Student: The target is a DUF2314 domain-containing protein from Brachyspira, possibly just one domain of it: MIKFYLENAFELNKEYPDTFKIPPQKEIDSLKLDDYVKLIFTEENAVPERMWVKITNINGDNFTGILDNDPYCLKSVKCGDKIVFKTENIIDTYLNS

The starting nanobody is: QVQLQESGGGLVQAGGSLRLSCTTSGLTSDVYALSWFRQAPGEEREFVGAILWFDGRTDYADSVKGRFTISRDNAKNTFYLQMNSLKTEDTAVYYCAALDGGGRRRAGDIFYWGQGTQVTVSS

Co-folded model of the target and the binder:
């Protein structure tokens, strides 16, 4: 069964600070329902894909949202899927307000 | 304008080797990976391998691990697919791709594709 995982953006930024950037903590702290975050989705035998998720629930560092893009090549996830993620997975933000 | 051009395809006997090149121009700062894909007639395009920008990691599909190697020459804006121990199953059109994260716009990834180069492996 093909499964995806989400990359840990905090670890990537710590290890590769010059080449992997993450949003400032203040931007992350200001996230609200209906804002968007970008995550890295990774499957075996596929290139990782960076896709947007619309936030539908926030509970501390735990988030739920809806995938807003269809992948090009990934097979385990599609637009409209429920995505559970954490603050540590966020590589970018798009604030609606 | 982002452009990718593959070269180096051809006819090769099983067990042989071939090196493909992908010359790139116009890549944005949002490009995070360069990748090779392939497509045989009647099949879906399949992932072959990639090189990731932030750490230089190369990843390969299981079907080519140990036989294919991706490398990059930044001075020439070119990346390569070295294919060794070729099998008839490797026959396909090979495409290079640049994977662009789209920056801060709310667009998904943008894949820029080359036009493809034919690799034919004869028995």
């Amino acid at each position: 069964m093909i499964k995806f995982y989400l990359e840990n953006a905090f670890e990537l930024n710590k290890e590769y600070p010059d080449t992997f950037k993450i949003p400032p903590q203040k931007e992350i702290d200001s996230l609200k329902l209906d804002d968007y975050v970008k995550l890295i989705f990774t499957e075996e035998n596929a290139v990782p894909e960076r896709m947007w998720v619309k936030i539908t629930n926030i509970n501390g560092d735990n988030f739920t949202g809806i995938l807003d893009n269809d992948p090009y090549c990934l097979k385990s996830v599609k637009c409209g899927d429920k995505i559970v993620f954490k603050t540590e997975n966020i590589i970018d933000t798009y604030l609606n307000s | 304008q982002v452009q990718l051009q593959e070269s180096g395809g051809g006819l090769v006997q099983a067990g042989g080797s071939l090196r493909l090149s992908c010359t790139t121009s116009g890549l944005t700062s949002d490009v995070y990976a360069l990748s090779w894909f392939r497509q045989a007639p009647g099949e879906e395009r399949e992932f072959v391998g990639a090189i990731l920008w932030f750490d230089g990691r190369t990843d390969y599909a299981d079907s080519v691990k140990g036989r294919f190697t991706i490398s990059r020459d930044n001075a020439k804006n070119t990346f390569y697919l070295q294919m060794n121990s070729l099998k008839t199953e490797d026959t396909a059109v090979y495409y290079c791709a640049a994977l662009d994260g789209g920056g801060r716009r709310r667009a998904g990834d943008i894949f820029y594709w080359g036009q493809g180069t034919q690799v034919t492996v004869s028995s």

Numbering each chain sequentially, where do they meet?

Tutor: The binder's CDR2 lies against target L12, Y16, T19 and F20. CDR1, CDR3 and framework residues cover the target's N45 to W52 stretch, plus Y36, K38, D68, Y72 and C73. All structures and outcomes here are computed predictions, untested by experiment.

Student: What does the binder swap F54→Y do?

Tutor: It is predicted to be tolerated, with little change, and the baseline stays. This CDR2 ring loses target Y16 but still rests on L12, T19 and F20, keeping its backbone hydrogen bond to T19.

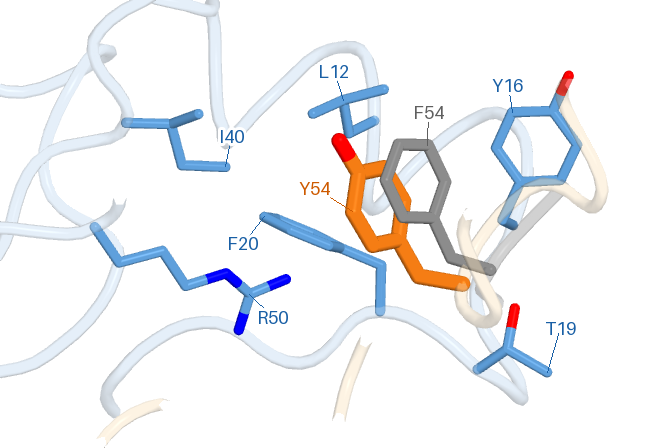
F54→Y beside target L12, Y16, T19 and F20, with the old side chain gray, the new one orange and target residues blue. Each close-up shows one of several predicted models, with close polar atoms joined by dashes; the text counts only contacts that most of the models share.

Student: And D109→T in CDR3?

Tutor: Predicted affinity increases greatly, making this the baseline. Aspartate sat near the like-charged target E49. Neutral threonine packs against E49 and adds a backbone-to-backbone hydrogen bond with target R50, while binder G108 gains one to target N69. Relieving repulsion probably lets the loop settle closer.

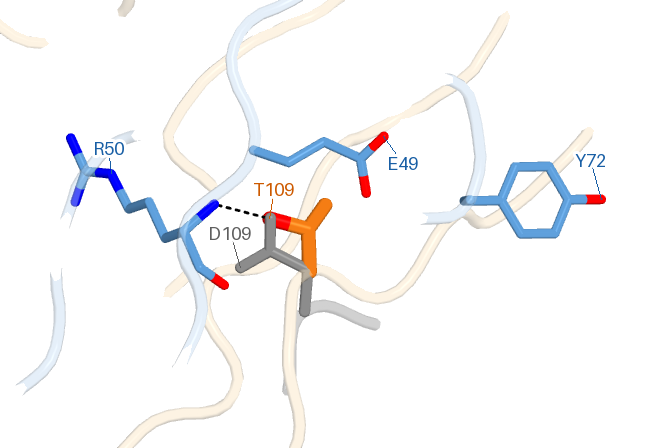
D109→T beside target E49, R50 and Y72.

Student: What about Y32→H in CDR1?

Tutor: It is predicted to be very damaging and is dropped. Histidine still touches target R50, but tyrosine's hydrogen bond to the target P48 backbone disappears, perhaps because the shorter side chain cannot reach.

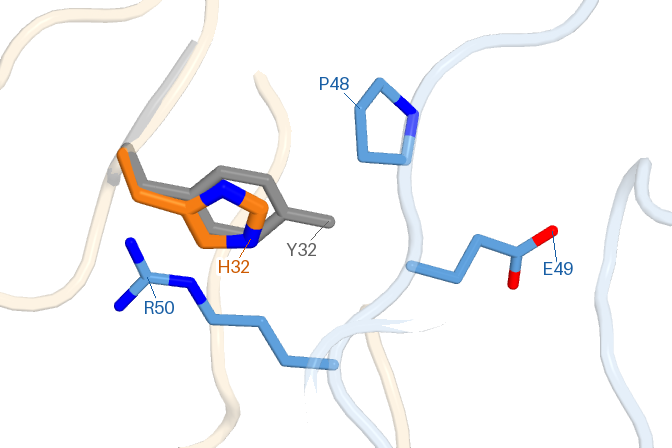
Y32→H beside target P48, E49 and R50.

Student: How does F54→H + R57→Y + F111→L fare?

Tutor: The modelled interaction gets much weaker, so the baseline stands. H54 loses target L12 and F20, and Y57 finds no steady partner. In CDR3, F111 lay against target V47, E49, Y72 and C73; leucine retains only Y72. Lost nonpolar packing is a likely cause, though no swap is isolated.

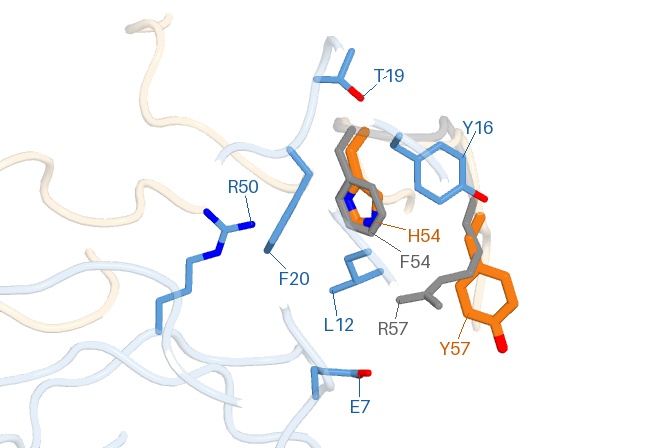
F54→H + R57→Y near target L12, Y16, T19 and F20.

Student: And Y32→W?

Tutor: That is computed to be highly unfavorable and is discarded. Tryptophan covers target P48, E49 and R50 but lacks the hydrogen bond to P48. Extra surface apparently cannot replace a well-placed hydroxyl.

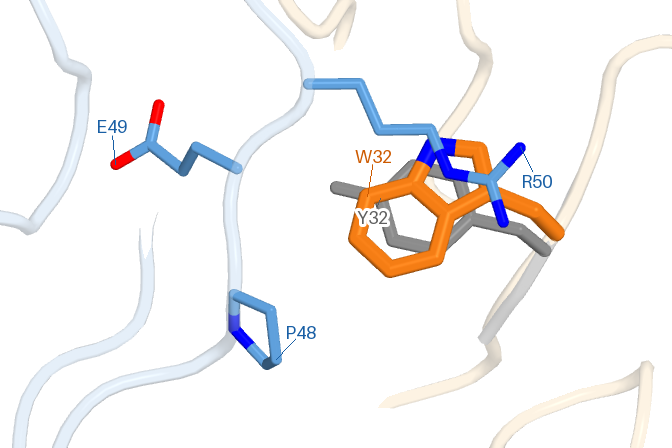
Y32→W beside target P48, E49 and R50.

Student: What comes of A50→S + F54→M + F111→H?

Tutor: Predicted affinity decreases sharply, and none is kept. Binder S50 in CDR2 sits closer against target V47, but M54 loses its contact and backbone bond with target T19, and H111 holds only Y72. Replacing the phenyl rings may be the shared problem with the earlier combination.

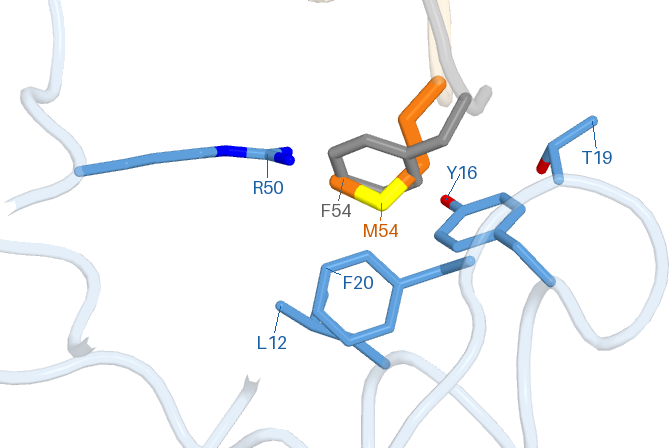
F54→M beside target L12, Y16, T19 and F20.

Student: How about F54→Y + D55→S + R105→I?

Tutor: The set is predicted to be advantageous and becomes the baseline. The swapped residues keep their partners: target L12, Y16, T19 and F20 for Y54, Y16 for S55, and W52 for the I105 backbone. Binder D62 no longer crowds the like-charged target E44, which may help. F54→Y alone was neutral, so the other swaps or the combination probably matter.

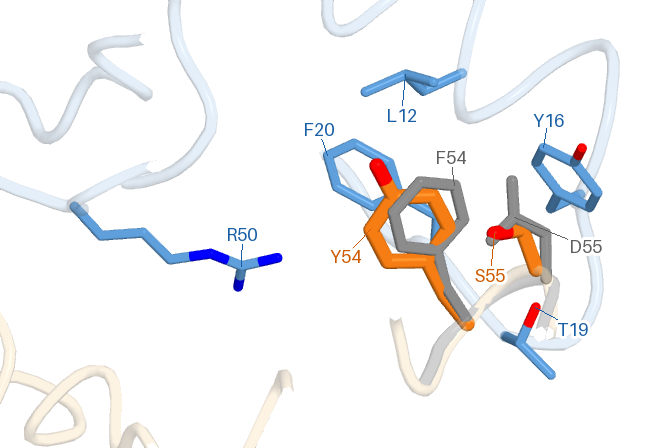
F54→Y + D55→S beside target L12, Y16, T19 and F20.

Student: And L52→V + R57→F + G108→A?

Tutor: These are predicted to destabilize the complex severely and are set aside. The shorter V52 no longer reaches target P48, and F57 has no lasting contact. A108 touches target N69 but loses glycine's backbone bond to it, possibly by restricting the loop's shape.

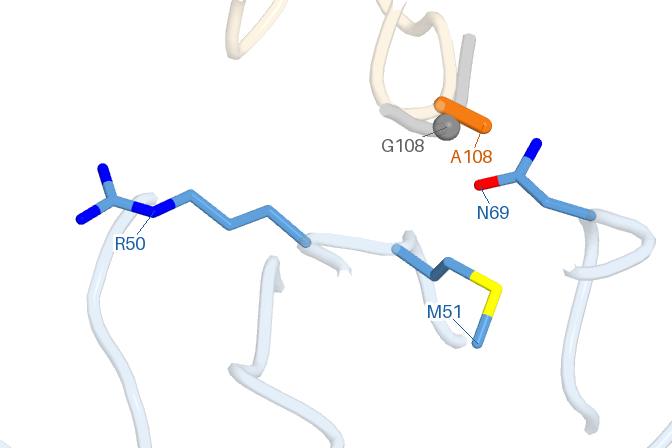
G108→A near target R50, M51 and N69.

Student: What happens with Y32→M + S55→Y + R106→K?

Tutor: It is computed to be very unfavorable, and the baseline stays. Previously Y32 bonded to target P48, S55 touched Y16, and R106 lay against Y36, W52 and Y94 with a salt bridge to D68. The variant's placement is too uncertain to say what replaces those contacts.

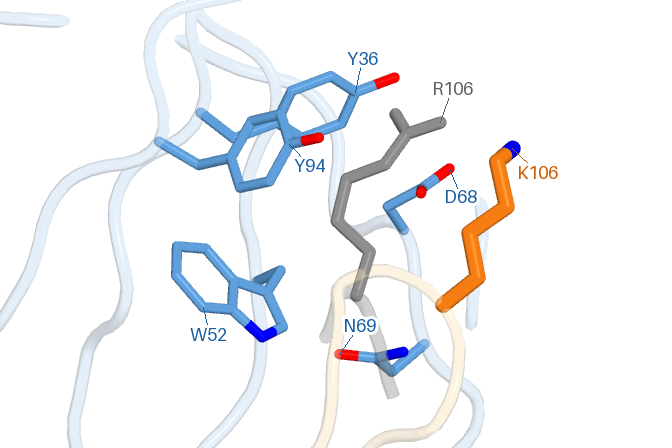
R106→K with target Y36, W52, D68, N69 and Y94.

Student: And S55→F alone?

Tutor: The modelled interaction becomes far weaker, so serine remains. F55 touches target Y16 and F20, but binder Y54 loses L12 and Y16, and binder D62 again approaches target E44. The added ring seems to displace its neighbor.

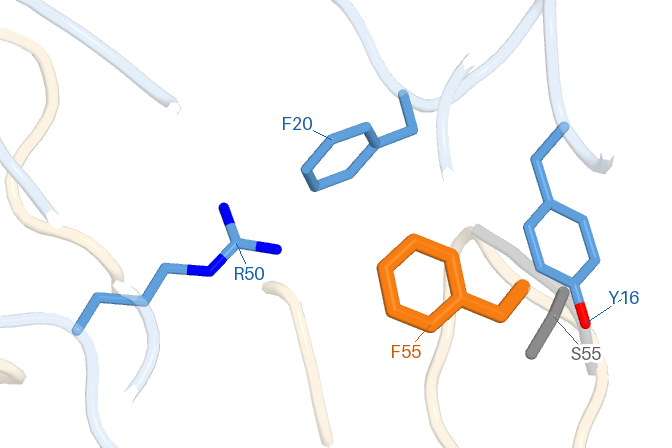
S55→F beside target Y16, F20 and R50.

Student: What does V31→T + W53→L + A107→D give?

Tutor: Predicted affinity increases, and all three enter the baseline. Positions 31 and 53 have no steady target contact before or after, and 107 only grazes target W52 and N69. Binder G103 gains a backbone bond to target W52, but the swaps' own contacts don't explain the gain.

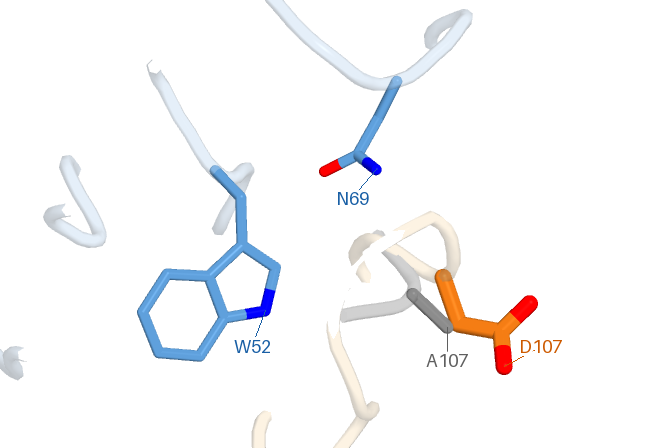
A107→D near target W52 and N69.

Student: And R104→M?

Tutor: It is predicted to be tolerated, without a gain, so arginine stays. This CDR3 position bonds to target W52 through its backbone, which methionine also supplies. Binder I105 gains contacts with target W52 and N69, while G103 loses its bond to K38.

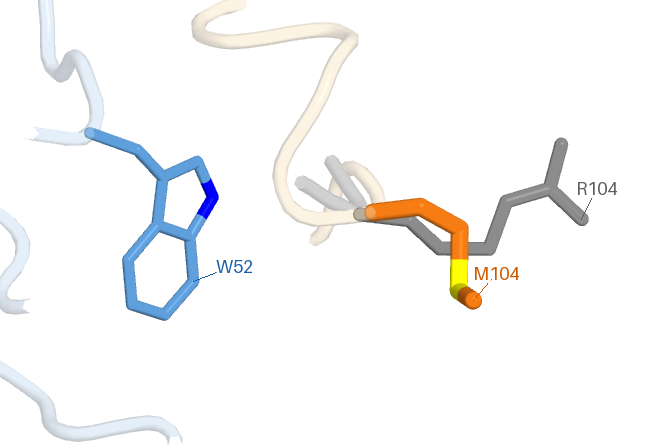
R104→M beside target W52.

Student: What about Y32→R + S55→D + G103→A?

Tutor: That is predicted to be severely damaging and is rejected. R32 loses the bond to target P48 and brings positive charge beside target R50. A103 gives up backbone bonds to target K38 and W52. D55 still touches target Y16, though Y54 no longer does. A new salt bridge from binder R57 to target E7 evidently cannot compensate.

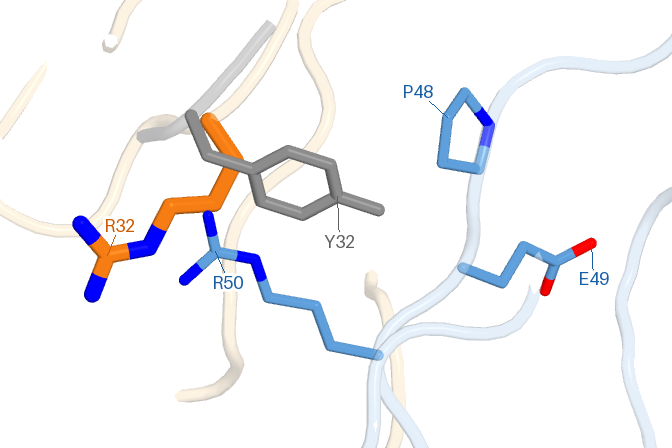
Y32→R beside target P48, E49 and R50.

Student: And G103→N?

Tutor: Predicted affinity is about unchanged, and the baseline stands. Asparagine loses glycine's bonds to target K38 and W52, while binder R106 comes to rest on W52. Those bonds therefore look dispensable, which casts suspicion on the other swaps in the preceding trial.

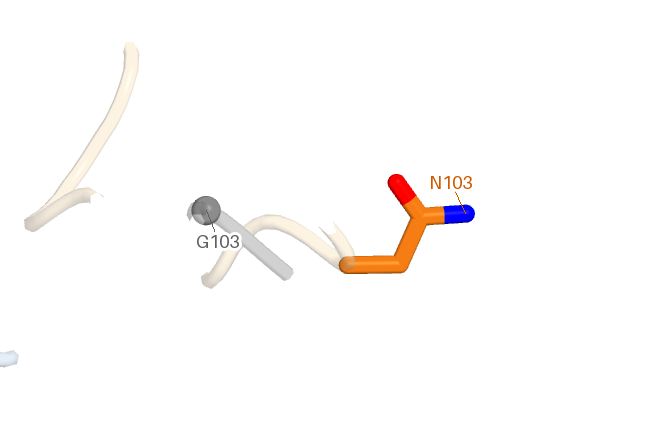
G103→N, with the old binder laid onto the new pose and no target residue close enough to draw.

Student: How does Y32→E + L99→S + F111→I turn out?

Tutor: The modelled interaction gets weaker, so it is not adopted. E32 forms a salt bridge with target R50 but loses the P48 bond. S99 in CDR3 only brushes target V47, and I111 keeps Y72 and C73 but leaves V47 and E49. Complementary charge apparently cannot offset these combined losses.

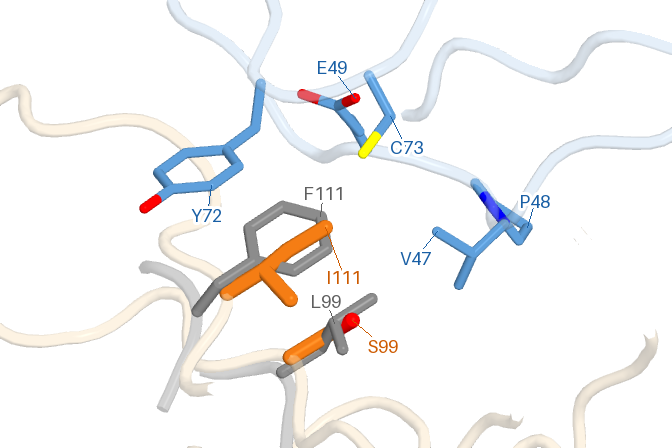
F111→I + L99→S near target V47, P48, E49, Y72 and C73.

Student: And R106→K alone?

Tutor: It is predicted to be tolerated, with no real change, and arginine stays. In this baseline, position 106 bonds to target N69 through its backbone, as lysine does too. The earlier combination had a different baseline, where arginine's side chain was engaged, so this does not clear the swap there.

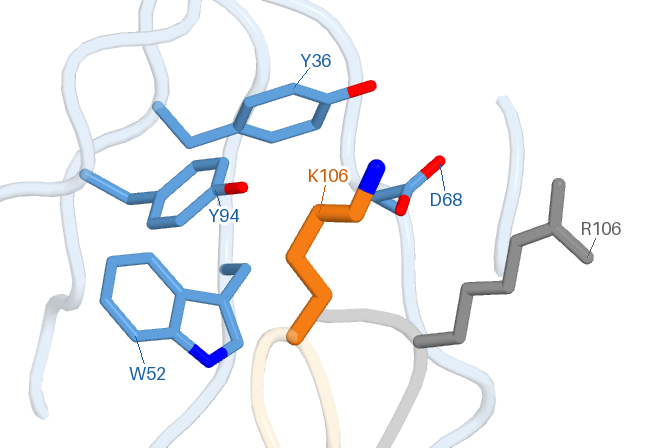
R106→K near target Y36, W52, D68 and Y94, with the old binder laid onto the new pose.

Student: Which design is best overall, and what does this target want?

Tutor: The best carries V31→T + W53→L + F54→Y + D55→S + R105→I + A107→D + D109→T. Its modelled interface is confident and its predicted affinity far above the start: QVQLQESGGGLVQAGGSLRLSCTTSGLTSDTYALSWFRQAPGEEREFVGAILLYSGRTDYADSVKGRFTISRDNAKNTFYLQMNSLKTEDTAVYYCAALDGGGRIRDGTIFYWGQGTQVTVSS

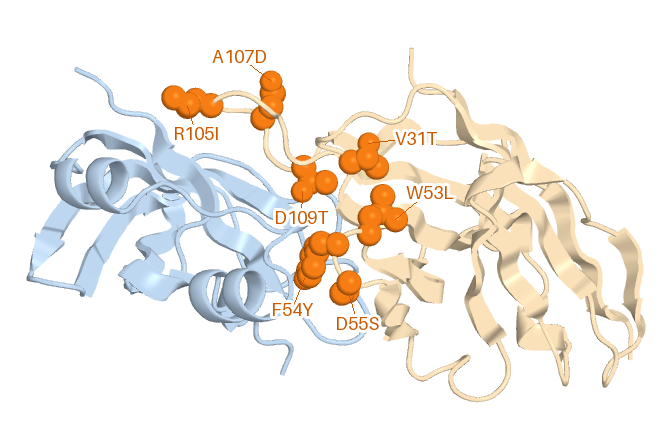
The whole final complex, with the target pale blue, the binder pale orange and side chains differing from the start as orange spheres.

The predictions favor neutral threonine at binder 109, beside target E49 and R50, and tyrosine at 32, bonding to the target P48 backbone. They favor phenylalanine or tyrosine at 54 against target L12, Y16, T19 and F20, with a small neighbor at 55. Evidence from combined swaps supports keeping binder F111 and L99 over target V47, L52 on P48, and glycine at 108. Binder 103, 104 and 106 work through their backbones and each tolerate the single swap tried. The things to avoid are like charges beside target E49 or R50, a bulky ring at binder 55, and replacing binder Y32 or F111.